Side-chain replacements in a nanobody directed at a clostridial DRTGG domain

A leucine on a helix of the target, a DRTGG domain-containing protein from Clostridia, lies at the centre of the site examined here. It belongs to a hydrophobic patch bordered by charged and polar residues, and the binder set against it is a nanobody (VHH).

Target sequence: MTVQTLIDSGLFKVQVPGGTSREISKVFCCDLLSIAMSKAPENGAWVTVMGNKNTLAVASLADISCIILAEGIQFQEEELACARSEQIAVFTTELSIFDAGLKIQELLS

Starting nanobody: QLQLVESGGGLVQAGGSMRLSCAASRNIANDLMGWHRQAPGKQRELVAKILLEFAKYADSVKGRFTISRDNTKNTVYLQMNSLKVEDTAVYYCAARVSADRAIYWGQGTQVTVSS

Backbone model:
């Protein structure tokens, strides 16, 4: 599926649409930057509660297509500007990491 | 508008070391910076990239090359150790800037590794 497919699903609030034609092939749930740096999948949807600029840096370097901020976490304007520049979509949700990850996995199936 | 100027290339013996520099015309602290290389008759390939304090490397150079930067000098470096003949290429500095999503390239610097 694409980022546009996830936007159209209505599962999450869109904070940044990013590169809407970018592919999403896998969901990845992780709250450790060192692990994400080594293991985050290319074209992944990354579900996390880490709402800071380092999350965007790792996502950009790992070629993550979108970030889903769980537990009501939101990026501030500094992070949003980075996400726009890197064409990384940003979604927010009140759901837990696990529940948000399950929703994405069901959509991928 | 961002301008990138590479320097530090040249001839080096296999097993040797070399450091490339990329001077940027303005502050690059928040930009994704990288080094790419193109050997004759081959496609340009990523060597290393850095954003903030995080770096990622091509498998062929891991453990031998280190990307770094000095934001006070608006400069990105590529330290190349244990050089091999297959590292011979034109090396390009690249930037993806946060403001306009454009990729900016330097002119390239030749690295030649002799056996």
């Amino acid at each position: 599926m694409t980022v546009q497919t996830l936007i159209d699903s209505g599962l999450f609030k869109v904070q940044v649409p990013g590169g809407t034609s970018r592919e999403i092939s896998k969901v990845f749930c992780c709250d450790l930057l060192s692990i994400a740096m080594s293991k985050a999948p290319e074209n992944g949807a990354w579900v996390t509660v880490m709402g800071n600029k380092n999350t965007l840096a790792v996502a950009s370097l790992a070629d993550i297509s979108c970030i889903i901020l769980a537990e009501g976490i939101q990026f501030q304007e500094e992070e949003l500007a980075c996400a726009r520049s890197e064409q990384i979509a940003v979604f927010t949700t009140e759901l837990s990491i696990f529940d948000a990850g399950l929703k994405i996995q069901e959509l991928l199936s | 508008q961002l301008q990138l100027v590479e320097s530090g290339g040249g001839l080096v013996q296999a097993g040797g070391s070399m450091r490339l520099s990329c001077a940027a015309s303005r502050n690059i602290a928040n930009d994704l910076m990288g080094w790419h290389r193109q050997a004759p008759g081959k496609q340009r390939e990523l060597v290393a990239k850095i954003l903030l304090e995080f770096a990622k490397y091509a498998d062929s150079v891991k453990g031998r090359f280190t990307i770094s930067r000095d934001n006070t000098k608006n400069t990105v470096y590529l330290q190349m150790n244990s050089l091999k003949v297959e590292d011979t290429a034109v090396y390009y500095c690249a930037a993806r800037v946060s403001a306009d999503r454009a990729i900016y390239w330097g002119q390239g610097t030749q690295v030649t590794v002799s056996s």

Residues are numbered sequentially along each chain, not by an antibody scheme. All structures and outcomes are computational predictions, untested by experiment.

In the starting model, the nanobody's CDR2 loop covers that leucine, target L61, and the nearby A57, V58 and M37. CDR1 reaches target K53, while CDR3 meets target S85, E86 and Q87. Each design is made from, and compared with, the best design so far, called the parent. Replacements are always in the nanobody.

1. The first design combines L32→Y in CDR1 with K49→L in CDR2. L32 only grazes target S60 and E86, whereas K49 lies against target L61 and forms a salt bridge with D63. The design is predicted to bind worse. It takes up no reliable pose, so its contacts cannot be read. Losing the salt bridge is a plausible cause, although the larger tyrosine may contribute.

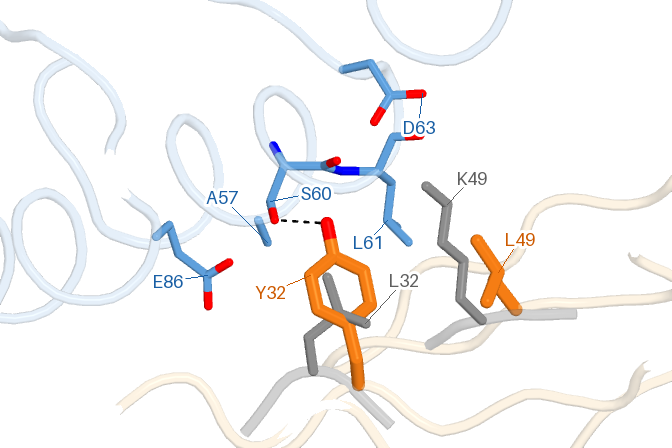
L32→Y and K49→L, with old side chains in gray, new ones in orange, and target A57, S60, L61, D63 and E86 in blue. Here and below, any dashes link polar atoms that lie close in one sampled model; a bond that most other predictions lack is treated as absent in the text.

2. L52→E changes a CDR2 leucine resting on target K53 and A57, and S98→D changes a CDR3 serine with a backbone hydrogen bond to target S85. The modelled interaction gets weaker, and the nanobody's placement becomes uncertain. Glutamate could in principle pair with K53, but may cover its hydrocarbon stem and A57 less well than leucine. The aspartate, near acidic target E86, could equally be responsible.

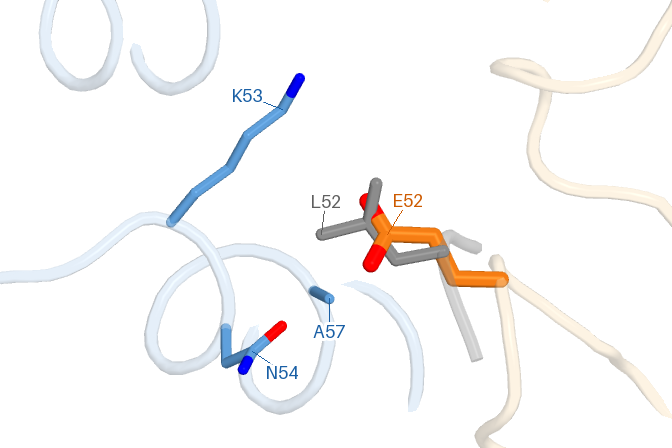
L52→E beside target K53, N54 and A57.

3. R96→N replaces the CDR3 arginine that forms a salt bridge with target E86. The result is a poorer predicted binder with no well-defined interface. Asparagine is shorter and neutral, so it probably cannot stand in for the ion pair.

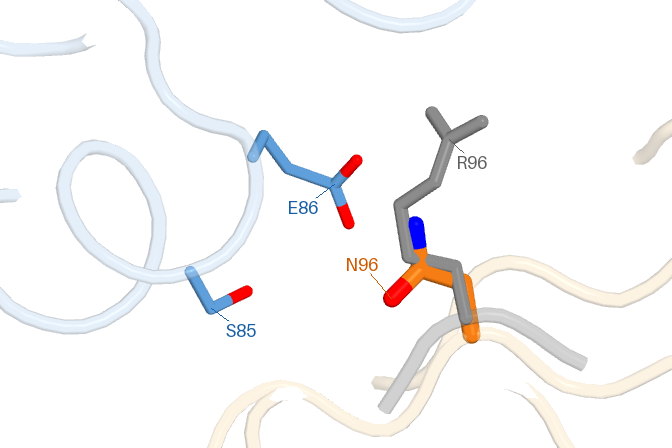
R96→N with target S85 and E86.

4. K49→W puts a large aromatic group in place of the lysine that touches target L61 and pairs with D63. This is expected to reduce affinity. The new contacts are unresolved, but any packing that tryptophan offers the leucine apparently fails to make up for the lost charge or added bulk.

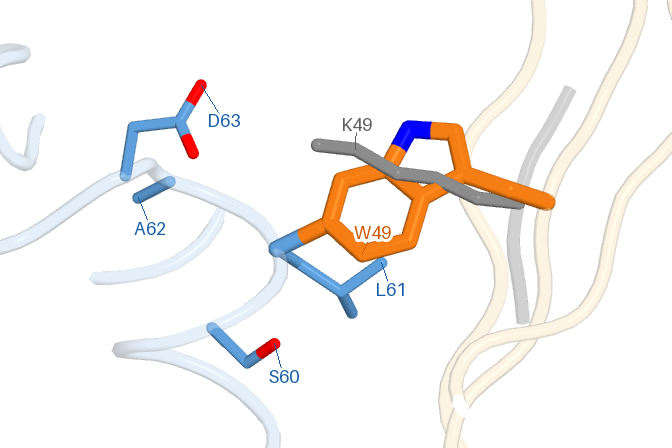
K49→W near target S60, L61, A62 and D63.

5. R96→E reverses the charge of the residue paired with target E86. Predicted binding is worse, and no dependable arrangement emerges. Two facing carboxylates would repel, although the similar outcome with neutral asparagine suggests that losing the arginine is itself costly.

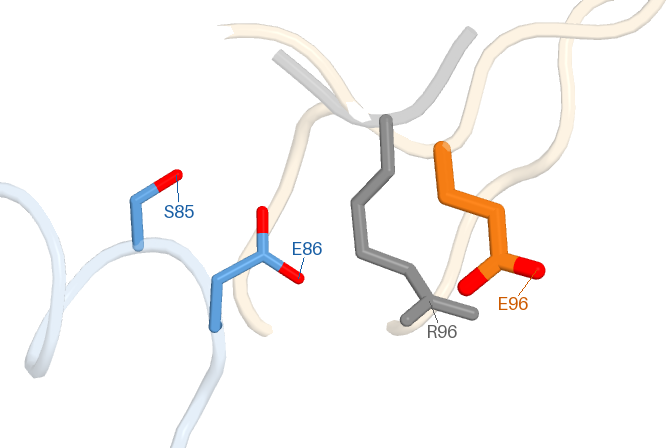
R96→E with target S85 and E86.

6. K49→D alters the lysine contacting target L61 and D63, while R101→G removes a CDR3 side chain lying along target S85 and Q87. Together they weaken the modelled interaction and leave its geometry in doubt. An aspartate facing D63 is a likely liability, consistent with the earlier replacements of K49, but the glycine's share cannot be separated here.

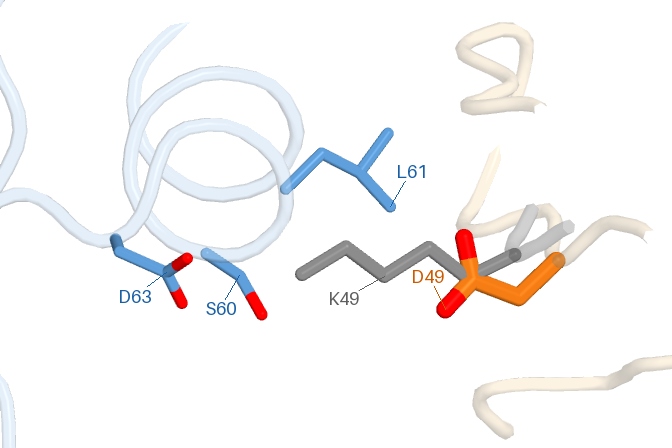
K49→D beside target S60, L61 and D63.

7. L51→T shortens the CDR2 leucine that sits against target A57 and L61. The design is predicted to bind worse than the parent. No trustworthy contacts are available, but a smaller, partly polar side chain presumably covers these nonpolar residues less completely.

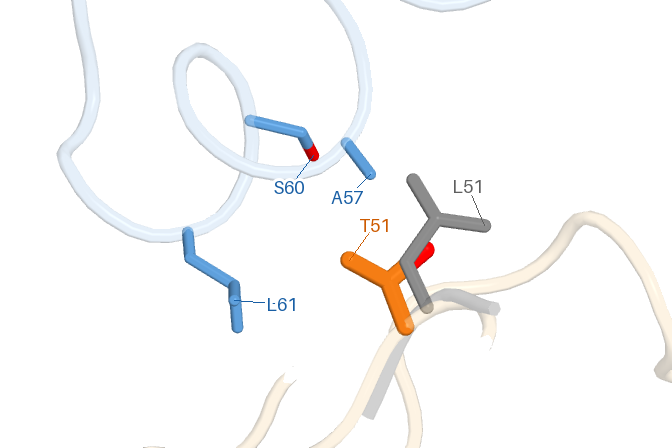
L51→T with target A57, S60 and L61.

8. L52→V keeps a hydrophobic residue at the position touching target K53 and A57. Affinity is expected to fall, and the complex has no settled pose. Valine is shorter and branches closer to the backbone, which suggests that leucine's reach or shape matters as well as its hydrophobicity.

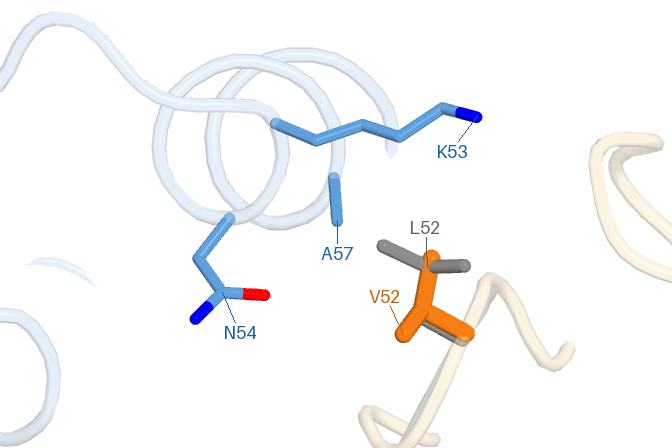
L52→V beside target K53, N54 and A57.

9. L51→Y enlarges the residue on target A57 and L61, and A99→T changes a CDR3 alanine that just brushes target S85. The pair makes a poorer predicted binder, which cannot be placed reliably. Tyrosine may be too bulky or polar for the space that leucine occupies, though an effect of the threonine is not excluded.

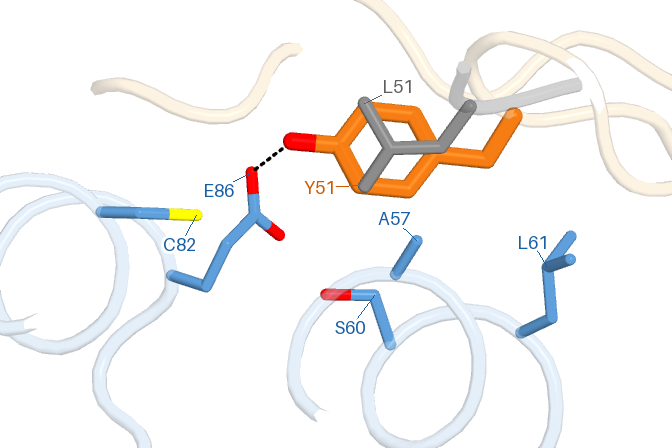
L51→Y among target A57, S60, L61, C82 and E86.

10. N30→L and L32→Y both fall in CDR1, where N30 hydrogen-bonds to target K53 and L32 lightly touches target S60 and E86. The modelled interaction weakens, with no clear binding geometry. A leucine side chain cannot form hydrogen bonds, and tyrosine may crowd the interface. Either could account for the result.

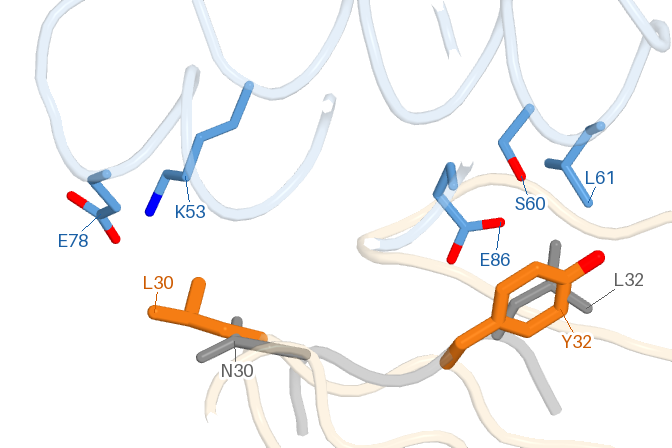
N30→L and L32→Y with target K53, S60, L61, E78 and E86.

11. K56→W replaces a CDR2 lysine that lies across target M37 and L61. The replacement is expected to reduce affinity, and the position of the ring remains uncertain. Both target residues are hydrophobic, so the difficulty may be one of shape, with a flexible lysine fitting where a rigid indole does not.

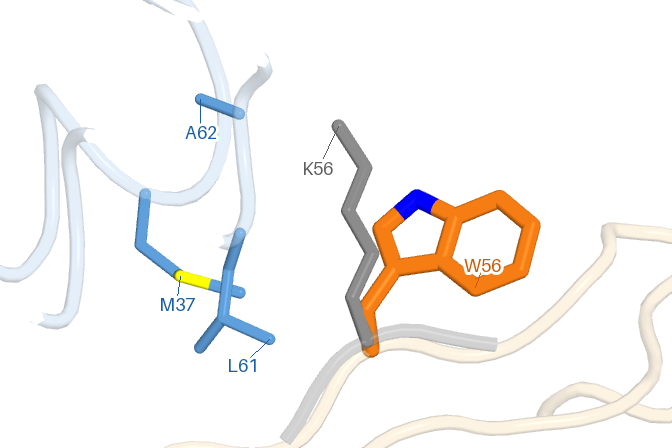
K56→W near target M37, L61 and A62.

12. K49→M and I50→W change neighbours in CDR2. K49 contacts target L61 and D63, while I50 makes only marginal contact with L61. The design is predicted to bind worse and yields no credible pose. Methionine resembles lysine in length but lacks its charge, which again points to the salt bridge, although tryptophan might also distort the loop.

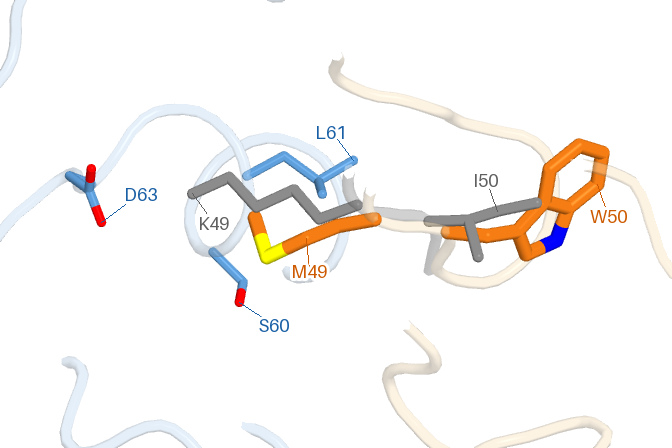
K49→M and I50→W with target S60, L61 and D63.

13. R101→E reverses the charge of the side chain resting on target S85 and Q87. Predicted binding is essentially unchanged, and the parent is retained. The glutamate makes no lasting contact with the target, but nanobody A99 gains a backbone-to-backbone hydrogen bond with S85 and packing against Q87. These gains may offset the arginine's lost contacts.

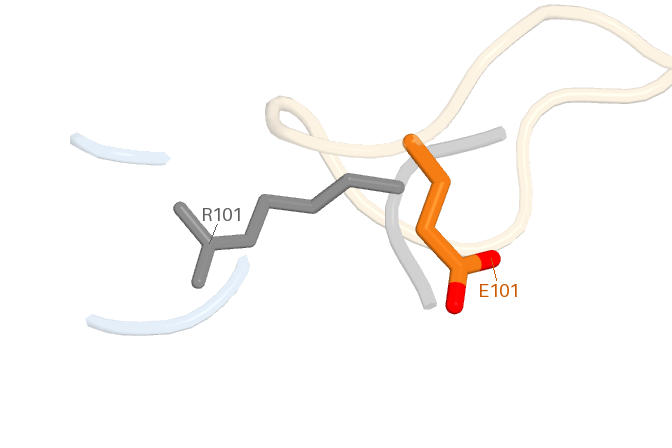
R101→E, with the parent laid onto the new pose and no target residue close enough to be drawn.

14. N30→Y replaces the hydrogen-bond partner of target K53, and K49→W replaces the lysine on target L61 and D63. This is a poorer predicted binder, with an ill-defined interface. K49→W was unfavorable alone and may suffice to explain the outcome, so little can be inferred about the tyrosine.

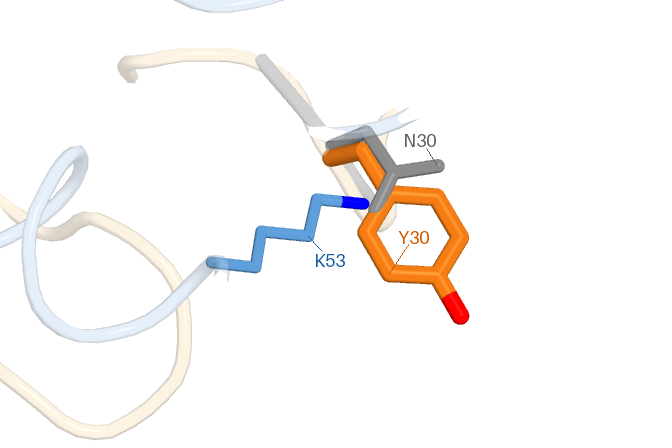
N30→Y beside target K53, with the variant laid onto the parent's pose.

15. A55→L in CDR2 and A99→S in CDR3 enlarge two alanines, the former in slight contact with target M37 and L61, the latter with target S85. The modelled interaction gets weaker. No reliable pose results, and the faint original contacts do not explain the loss. The starting nanobody remains the parent.

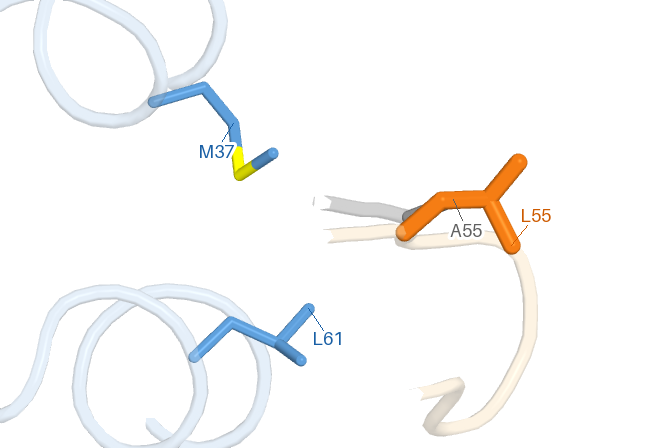
A55→L with target M37 and L61.

16. A99→R places a long, positive side chain where alanine only skims target S85. The design is predicted to bind far better and becomes the parent. R99 forms a salt bridge with target D63, lies against target R22, E86 and Q87, and makes a backbone-to-backbone hydrogen bond with S85. Elsewhere, nanobody L32 settles against target L61, R96 hydrogen-bonds to target S60 and S98 presses on S85, while R101 leaves Q87. Arginine probably combines the reach and charge needed to engage D63, which the threonine and serine tried here lack. These gains appear to outweigh the nearby positive charge of R22.

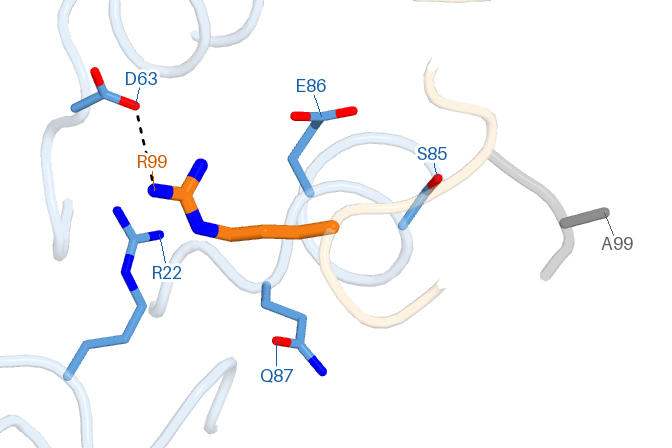
A99→R among target R22, D63, S85, E86 and Q87, with the earlier binder laid onto the new pose.

17. With R99 carried forward, R96→S and D100→P alter CDR3. In this parent, R96 bonds to target S60 and E86, and D100 rests against target Q87. Affinity is expected to drop sharply, and the nanobody can no longer be positioned with confidence. Serine cannot keep the E86 salt bridge, a likely cost given the other replacements of R96, and proline may also constrain the backbone next to R99.

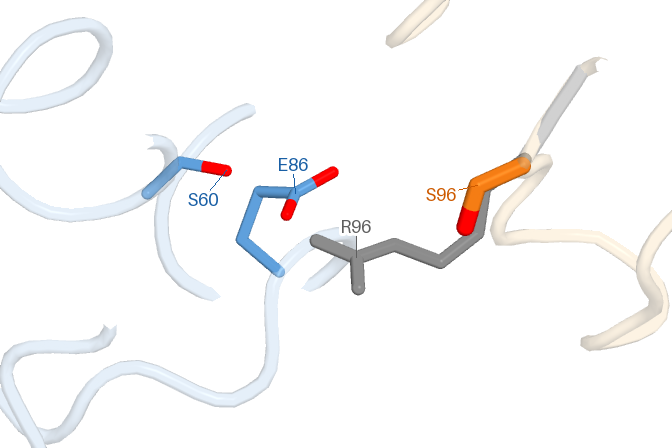
R96→S near target S60 and E86, with the variant laid onto the parent's pose.

18. L51→F introduces a ring where leucine meets target A57 and L61, and D100→N neutralizes the residue lying on target Q87. The modelled interaction becomes much weaker. F51 keeps the leucine's partners and also reaches target S60 and E86, while N100 nearly loses Q87. Nanobody R96 exchanges its hydrogen bond to S60 for one to that residue's backbone and gains a salt bridge with target D63, and K56 bonds to the backbone of target M37. However, N30 loses its hydrogen bond to target K53, and F54 leaves M37. The ring may shift the interface unfavorably despite the added contacts, but neither replacement is isolated.

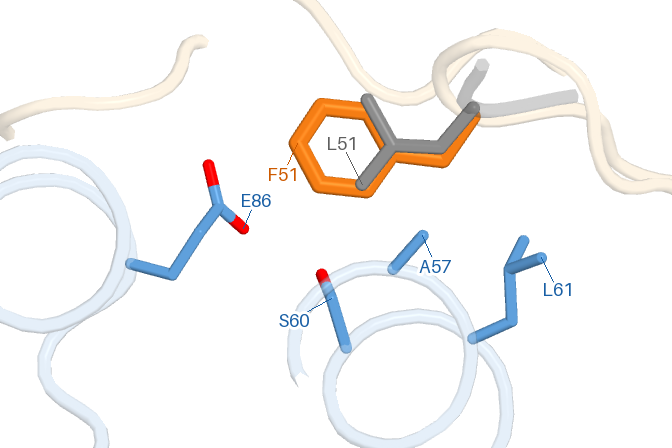
L51→F with target A57, S60, L61 and E86.

19. V97→K and R101→G change CDR3, where V97 makes a backbone hydrogen bond to target S85 and R101 now has no persistent target contact. The result is a far better predicted binder, and both replacements are kept. K97 preserves the backbone bond, and G101 likewise has no stable partner on the target. Nanobody K56 gains packing against target M37, F54 loses contact with target M37 and A57, and R96 loses its bond to target S60. These contacts do not explain so large a gain. A change in loop conformation is possible, but neither replacement can be credited alone.

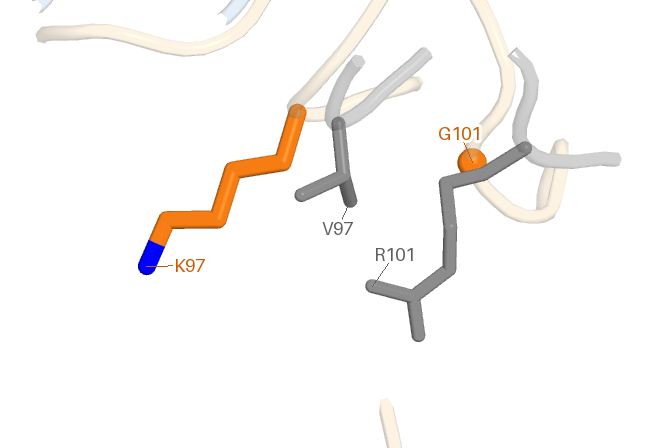
V97→K and R101→G, with no target residue close enough to be drawn.

Design 19 is the best overall. It carries V97→K, A99→R and R101→G, has a confidently modelled interface, and is predicted to bind far better than the starting nanobody.

Final nanobody: QLQLVESGGGLVQAGGSMRLSCAASRNIANDLMGWHRQAPGKQRELVAKILLEFAKYADSVKGRFTISRDNTKNTVYLQMNSLKVEDTAVYYCAARKSRDGAIYWGQGTQVTVSS

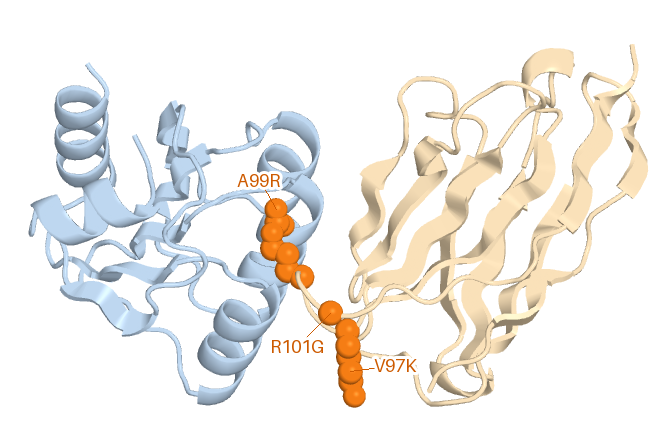
The whole final complex, with the target in pale blue, the nanobody in pale orange, and side chains that differ from the start as orange spheres.

The predictions favor a binder that covers the target's hydrophobic helix face with closely fitting side chains. Leucine suits nanobody position 51, on target A57 and L61, and position 52, on target K53 and A57. Around them, L32 meets target L61, F54 covers target L33, N54 and V58, K56 lies on target M37, and polar N30 hydrogen-bonds to target K53.

They also favor long, positive side chains facing the acidic border: K49 and R99 for target D63, and R96 for target E86. Arginine at 99 is the only replacement that enhances predicted affinity by itself. The CDR3 backbone at 97 and 99 bonds to target S85, and D100 engages target Q87, while position 101 needs no side chain in the final design.

The predictions argue against removing or reversing the charge at 49 or 96, shortening the leucine at 51 or 52, and placing tryptophan at 49 or 56. Aromatic residues at 32 and 51 also appear unfavorable, although that evidence comes only from paired replacements.